# Recognizing a mixed polar and hydrophobic surface on a rhodanese-like domain

A surface that sets oily side chains beside charges and exposed backbone poses a chemical problem: its partner must cover the hydrocarbon while replacing the hydrogen bonds that displaced water would have made. Here that surface belongs to a rhodanese-like domain-containing protein from Winogradskyella, and the partner is a 92-residue helical minibinder. All structures and outcomes described here are computational predictions, not experimental measurements.

Target sequence: MGLLDILFGKKTNSIETYLDNDAIVLDVRTQKEFDAFHFENVVHIPISELKSRVNEVKQRNKPVIAHCKSGVRSARAVSILKANGIDAINGGGLPAMQNVLQ

Starting binder: MSVYERLDRAVKRFEATGDAKEALGVALEAIMEVNDDEQAVLLEDQIVLAAASIELDEAGIKDEKLKRRIRRKLIRTNRELMRAVERRRAQQ

The two are predicted to dock like this:
Amino acid sequence: MGLLDILFGKKTNSIETYLDNDAIVLDVRTQKEFDAFHFENVVHIPISELKSRVNEVKQRNKPVIAHCKSGVRSARAVSILKANGIDAINGGGLPAMQNVLQ
Amino acid sequence: MSVYERLDRAVKRFEATGDAKEALGVALEAIMEVNDDEQAVLLEDQIVLAAASIELDEAGIKDEKLKRRIRRKLIRTNRELMRAVERRRAQQ
């Protein structure tokens, strides 16, 4: 278990539970990163835009799994979402999400 | 002192001492305030590199080539971050 897993949580069980409850997946990477690669059926809002666009996420009225490249930006995304009353967890980075979405 | 000035100083101390703990802590503060995608990507990279440096030290790993590579990337990433911060300030 690495230091980043300790700081940001390794939450594989929580991710699967959220997916089972129809959670949306929120990708908070840059547009450039998203254009190069992204998972299907995800909502994309770059982290810099999330606070001003948080109502787009809230309107979906669903739990949220936020992810980014490594889990760092998505930890901040979860903080923003929770502050706005949205049920959210940190899905981590691309490897963690690949494991649960494939 | 801004969080970015504190981070720059922490990375310079890391360069002198090899201890990335302060740089990790300050970068973790910075990521919670950042409002710019370029800065957020660079901070994320820096957090990952600082954490890797700490993990190698705590595991007692003696791969000096890997440690030097991580050190160089952390310093380069800090330089890029400080340039990005300055560009953003110049646009305001």

Every substitution is in the binder, and each design is built from the best design so far and compared with it.

## The acidic side chains of helix 3

The first design changes aspartate 37 to alanine and isoleucine 47 to histidine. Asp37 rests on the target's Thr30 and hydrogen-bonds to its Ser48, while the isoleucine lies against the target's Val72. The calculation strongly disfavors the pair and finds no reliable pose. Lost hydrogen bonds or a polar ring at a hydrophobic contact could each be responsible.

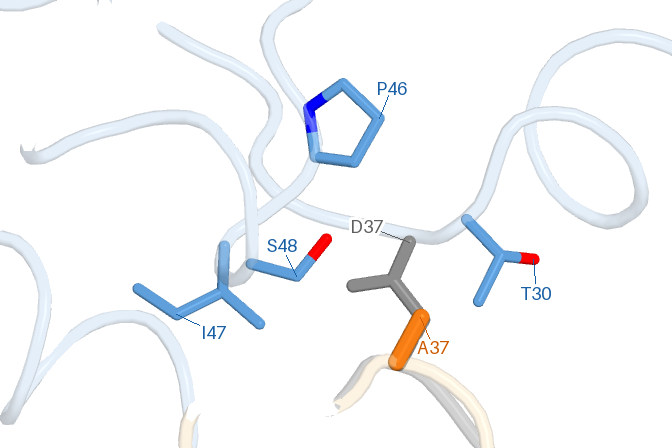
Aspartate 37 to alanine, laid onto the earlier pose near the target's Thr30 and Ser48, with the old side chain gray, the new one orange and target residues blue. Dashes in these pictures mark polar contacts in a single prediction; the text follows the consensus of the predictions, so the two can differ.

Next come glutamate 33 to tryptophan and glutamate 44 to tryptophan. The binder's Glu33 only grazes the target's Arg76. Glu44, however, hydrogen-bonds to the target's Ser70 side chain and to the backbone of Ser70 and Arg73, and forms a salt bridge with Arg73. Predicted binding is much weaker, with no dependable pose. An indole cannot reproduce those carboxylate interactions, making position 44 the likelier cause.

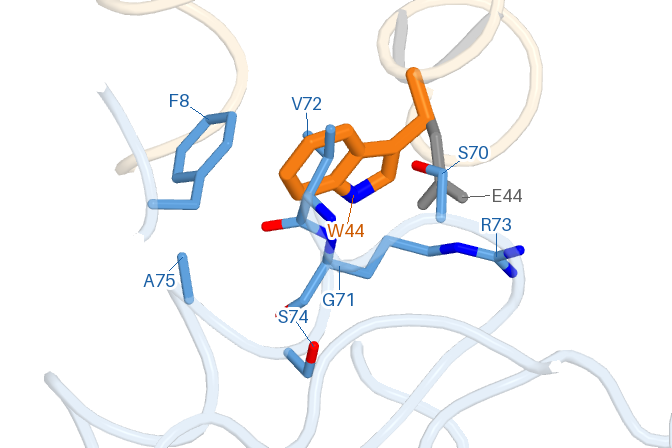
Glutamate 44 to tryptophan, overlaid on the earlier pose beside the target's Ser70 to Arg73.

Another design combines glutamate 44 to glycine with alanine 51 to phenylalanine, where the alanine touches the target's Leu3 and Leu4. It scores far below the start, and its placement is uncertain. Glycine removes the polar interactions, and phenylalanine may crowd the leucines.

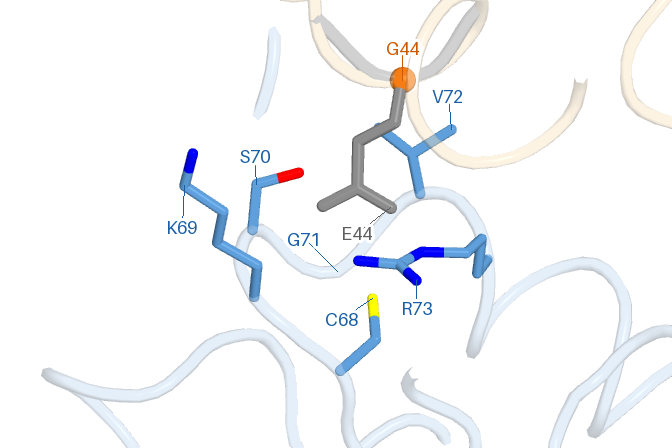
Glutamate 44 to glycine, overlaid on the earlier pose near the target's Cys68 to Arg73.

Asparagine 35 to tyrosine, at a loop position that skims the target's Ser48 and Arg76, accompanies glutamate 44 to proline. The combination is predicted to be very harmful and yields no trustworthy complex. Besides lacking the carboxylate, proline may distort helix 3.

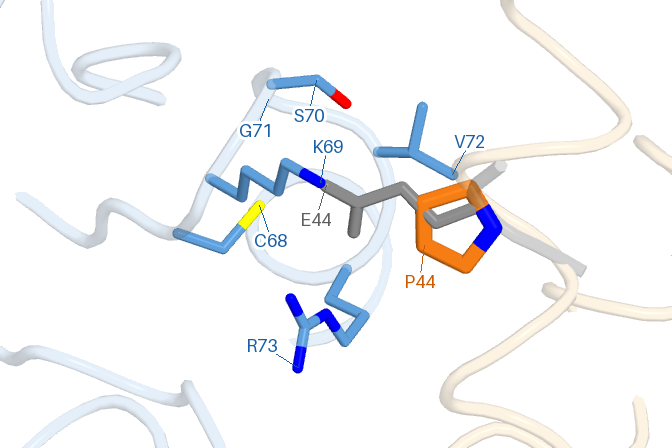
Glutamate 44 to proline, overlaid on the earlier pose near the target's Cys68 to Arg73.

## Around the target's Val72 and Arg73

Glutamate 33 to lysine, at the fringe by the target's Arg76, is paired with alanine 40 to glutamine, where the methyl group sits against the target's Arg73. The calculation disfavors this design. Lys33 finds no lasting partner, Gln40 lies on the target's Ile47, and the binder's Asp37 loses its backbone hydrogen bond to the target's Ser48. The longer residue at 40 may disturb the local fit, though the charge reversal could also contribute.

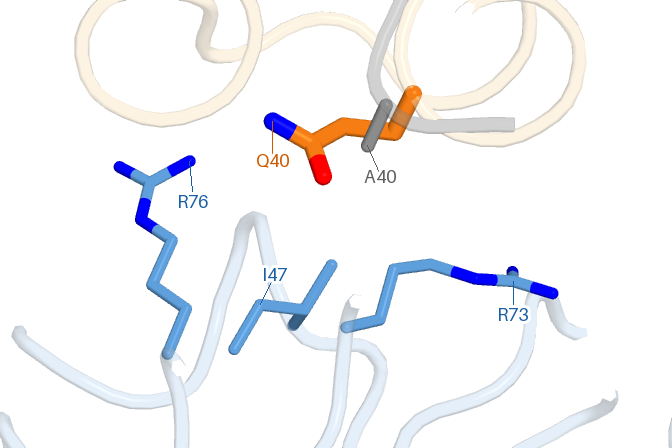
Alanine 40 to glutamine, with the target's Ile47, Arg73 and Arg76.

Isoleucine 31 to methionine and isoleucine 47 to valine alter residues that both touch the target's Val72; the backbone at 31 also hydrogen-bonds to its Arg76. Predicted binding is stronger, and both substitutions are carried forward. These contacts persist, and Met31 additionally reaches the target's Arg73. Its flexible, unbranched chain plausibly fits along the arginine's hydrocarbon stem, although the valine may share the credit.

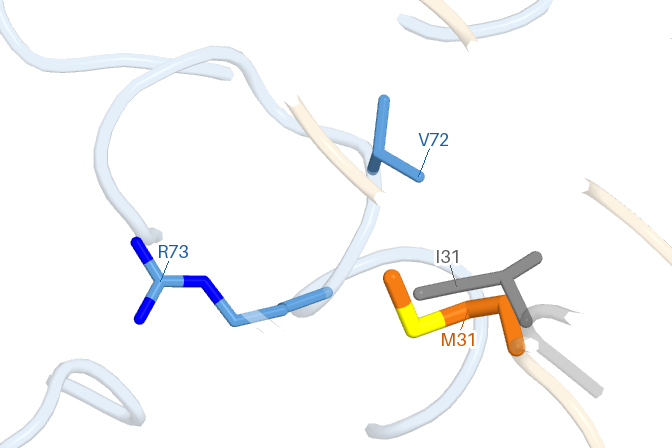
Isoleucine 31 to methionine, with the target's Val72 and Arg73.

The following design changes valine 41 to alanine and valine 48 to isoleucine. Val41 brushes the target's Thr30, Glu33 and Arg73, and Val48 at this stage only brushes its Leu4, Ser70 and Val72. The pair is favored by the calculation and joins the best design so far. Ile48 now rests firmly on those neighbors, while Ala41 remains peripheral. The binder's Asp37 gains a hydrogen bond to the backbone of the target's Ile47, though the binder's Met32 leaves the target's Arg76. Fuller packing at 48 or extra room at 41 could explain the gain.

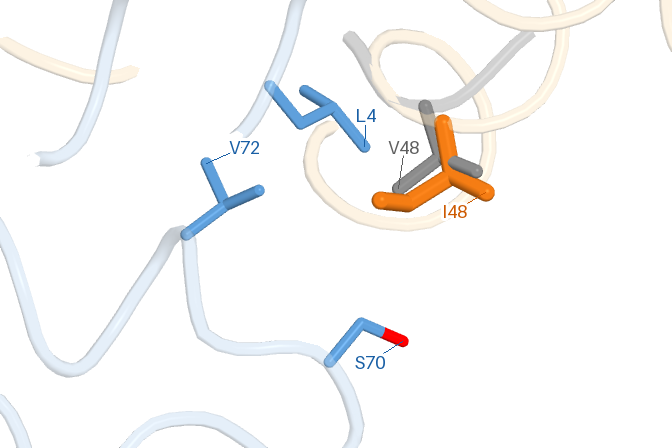
Valine 48 to isoleucine, with the target's Leu4, Ser70 and Val72.

## The target's N-terminal patch and the adjoining surface

Isoleucine 54 to valine and glutamate 55 to lysine change residues that lie on the target's Leu3; Glu55 also meets its Gly2 and hydrogen-bonds to the Leu3 backbone. The pair is predicted to be harmless but brings no gain and is not kept. Both positions largely let go, while the binder's Leu28 moves from the target's Phe8 to Leu3, and Ala51 from the target's Leu4 to Phe8. This patch seems able to repack.

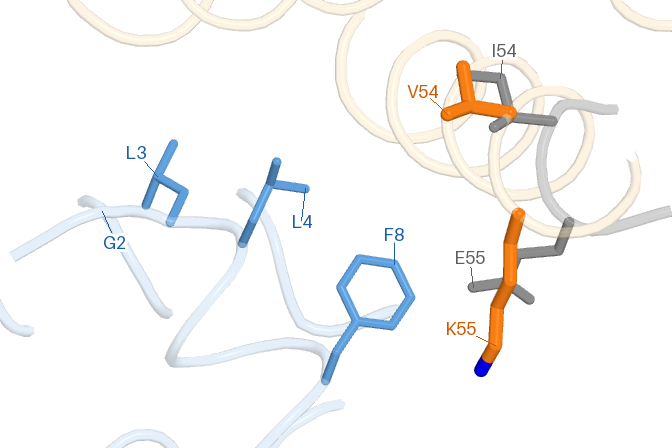
Isoleucine 54 to valine and glutamate 55 to lysine, with the target's Gly2, Leu3, Leu4 and Phe8.

Methionine 31 to tyrosine and valine 34 to tyrosine involve residues whose backbones hydrogen-bond to the target's Arg76, with the methionine also covering its Val72 and Arg73. The result scores far below the best design so far. Tyr31 keeps its contacts and adds others, but Tyr34, lying on the target's Ile47 and Arg76, loses the backbone bond. The binder's Val47 also parts from the target's Val72. The rings may be wedging the surfaces apart.

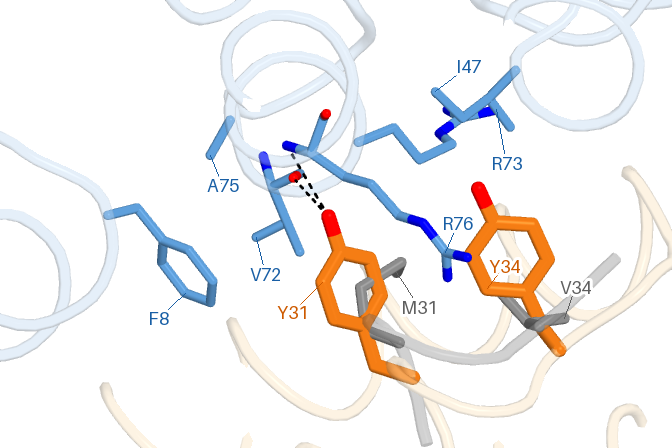
Methionine 31 to tyrosine and valine 34 to tyrosine, with target residues including Ile47, Val72, Arg73 and Arg76.

Valine 47 to isoleucine and isoleucine 48 to valine restore the starting residues at positions that both touch the target's Val72. Predicted binding is essentially unchanged, and the swap is not adopted. Ile47 extends to the target's Phe8, while Val48 retains only its Leu4. One contact may compensate for the other; evidently Met31 and Ala41 together can sustain the predicted gain over the start.

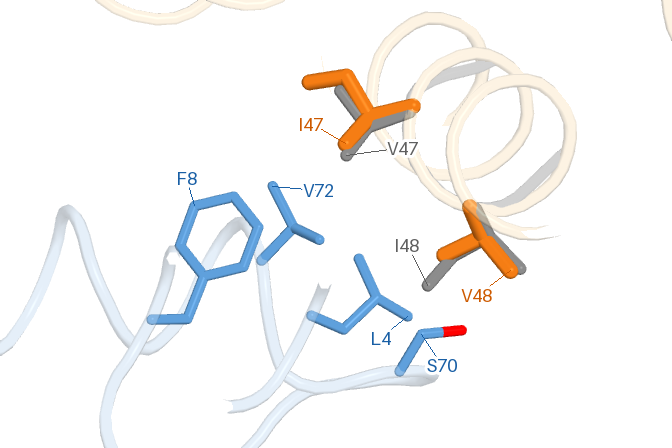
Valine 47 to isoleucine and isoleucine 48 to valine, with the target's Leu4, Phe8, Ser70 and Val72.

## The binder's loop and the helices flanking it

Asparagine 35 to leucine, near the target's Ser48, comes with alanine 40 to leucine, against the target's Arg73. The calculation disfavors them heavily and cannot place the binder with confidence. As with glutamine, space at 40 may be limiting, but the loop substitution cannot be excluded.

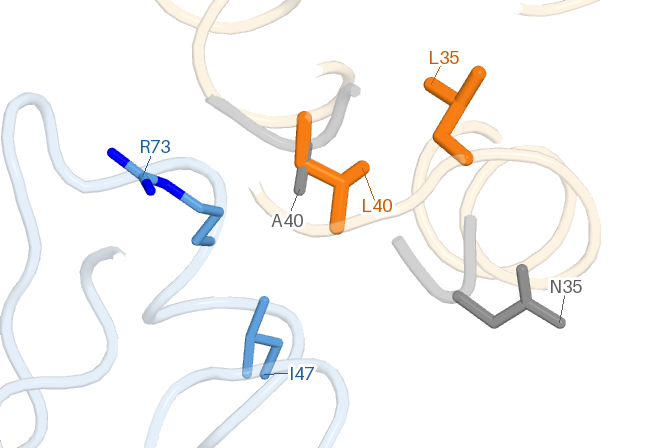
Asparagine 35 to leucine and alanine 40 to leucine, with the target's Ile47 and Arg73.

Asparagine 35 to glycine is tested with isoleucine 54 to methionine, whose original side chain touches the target's Leu3. This design scores level with the best design so far, which stands. Gly35 stays marginal, and Met54 still covers the leucine, suggesting that neither original side chain is essential.

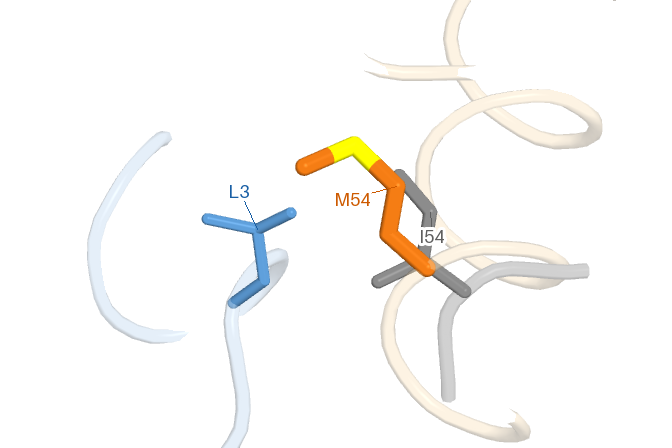
Isoleucine 54 to methionine, with the target's Leu3.

Alanine 41 to glutamate and isoleucine 48 to tyrosine replace a methyl near the target's Thr30, Glu33 and Arg73 and a side chain seated on its Leu4, Ser70 and Val72. Predicted binding is far weaker. Glu41 presses against the target's like-charged Glu33, and Tyr48 misses its Val72. The binder's Asp37 and Glu44 lose hydrogen bonds to the backbone of the target's Ile47 and Arg73, respectively, though Glu44 gains one to Gly71. Repulsion and excess bulk are both plausible causes.

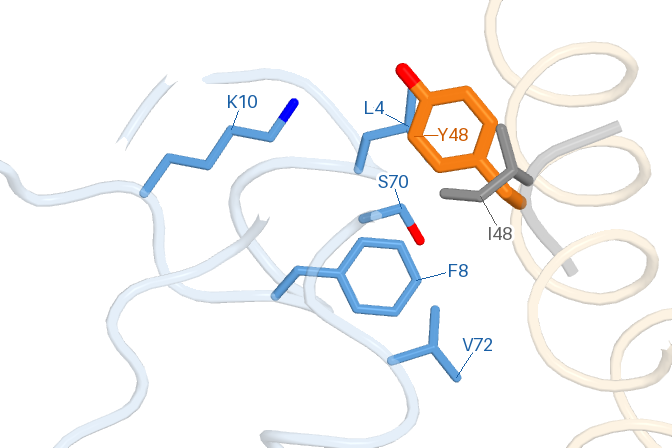
Isoleucine 48 to tyrosine, with target residues including Leu4, Phe8, Ser70 and Val72.

Asparagine 35 to proline, again beside the target's Ser48, accompanies glutamate 44 to methionine, opposite its Ser70 and Arg73. The pair is predicted to be severely harmful, and no clear pose emerges. Methionine offers similar length without the charge, so filling the space appears insufficient, although proline may also strain the loop.

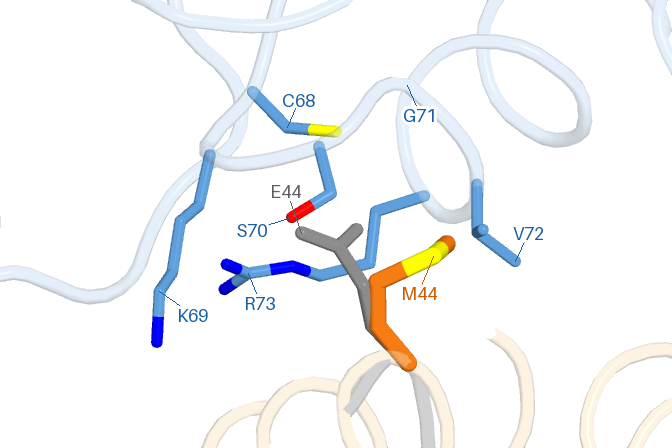
Glutamate 44 to methionine, overlaid on the earlier pose near the target's Cys68 to Arg73.

Alanine 40 to tyrosine enlarges the residue facing the target's Arg73, while isoleucine 48 to glycine strips the one covering its Leu4, Ser70 and Val72. The calculation strongly disfavors the outcome. Tyr40 spreads across the target's Ile47, Ser48, Arg73 and Arg76, but the binder's Met31 and Val34 lose their backbone bonds to that Arg76, and Gly48 makes almost no contact. The ring probably displaces its neighbors while glycine leaves a gap.

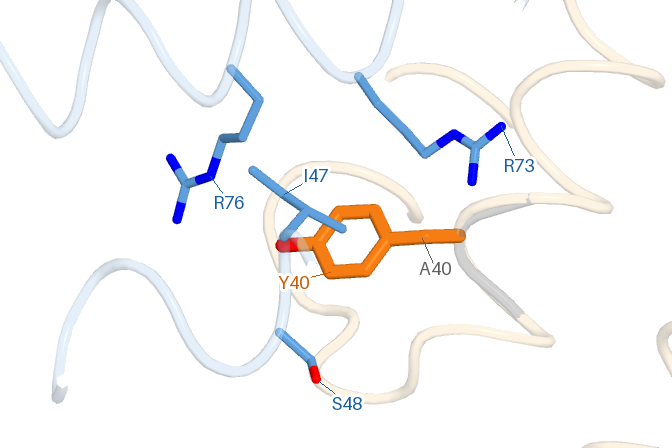
Alanine 40 to tyrosine, with the target's Ile47, Ser48, Arg73 and Arg76.

Leucine 28 to glutamate and aspartate 37 to tryptophan replace a contact with the target's Phe8 and hydrogen bonds to its Ile47 and Ser48. The design scores far below the best design so far and has no credible pose. Either mismatch could suffice: charge against an aromatic ring, or a bulky ring where a carboxylate fits.

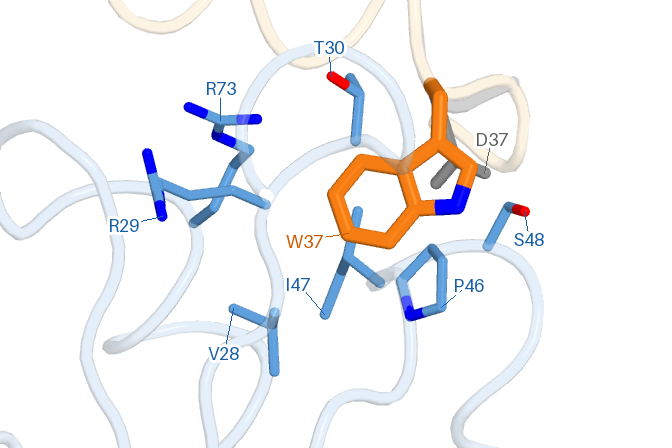
Aspartate 37 to tryptophan, overlaid on the earlier pose near the target's Thr30, Ile47 and Ser48.

## What the site asks of a binder

The best design overall carries Met31, Ala41, Val47 and Ile48. It scores far above the start, and its interface is modelled with confidence.

Final binder: MSVYERLDRAVKRFEATGDAKEALGVALEAMMEVNDDEQAALLEDQVILAAASIELDEAGIKDEKLKRRIRRKLIRTNRELMRAVERRRAQQ

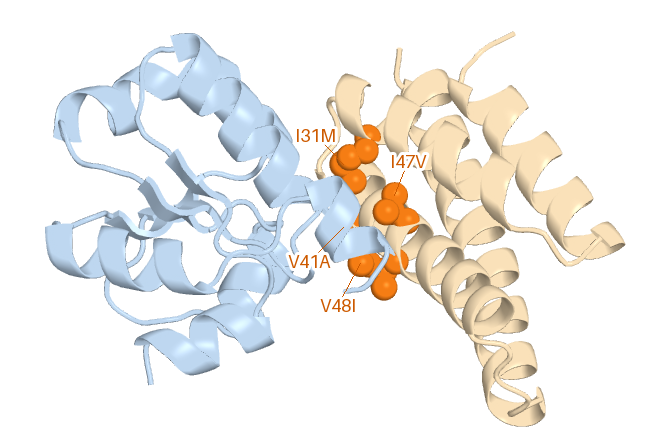
The final complex, with the target pale blue, the binder pale orange and side chains that differ from the start as orange spheres.

The predictions favor carboxylates at binder positions 37 and 44, the first facing the target's Ile47 backbone and Ser48, the second its Ser70 and Arg73. Every design replacing either loses its pose, although each also carries another substitution. The binder's Asp45 adds an untested salt bridge to the target's Lys69, and backbone hydrogen bonds from positions 31 and 34 hold the target's Arg76.

Around these polar contacts, the calculations prefer moderately sized aliphatic side chains: methionine at 31, valine or isoleucine at 47 and 48, and leucine at 28, covering the target's Val72, Leu4 and Phe8. Alanine suits 40 and 41, while 54 and 55 appear tolerant. The predictions advise against aromatic bulk in the close-fitting center, glycine at 48, and an acid at 41 beside the target's Glu33.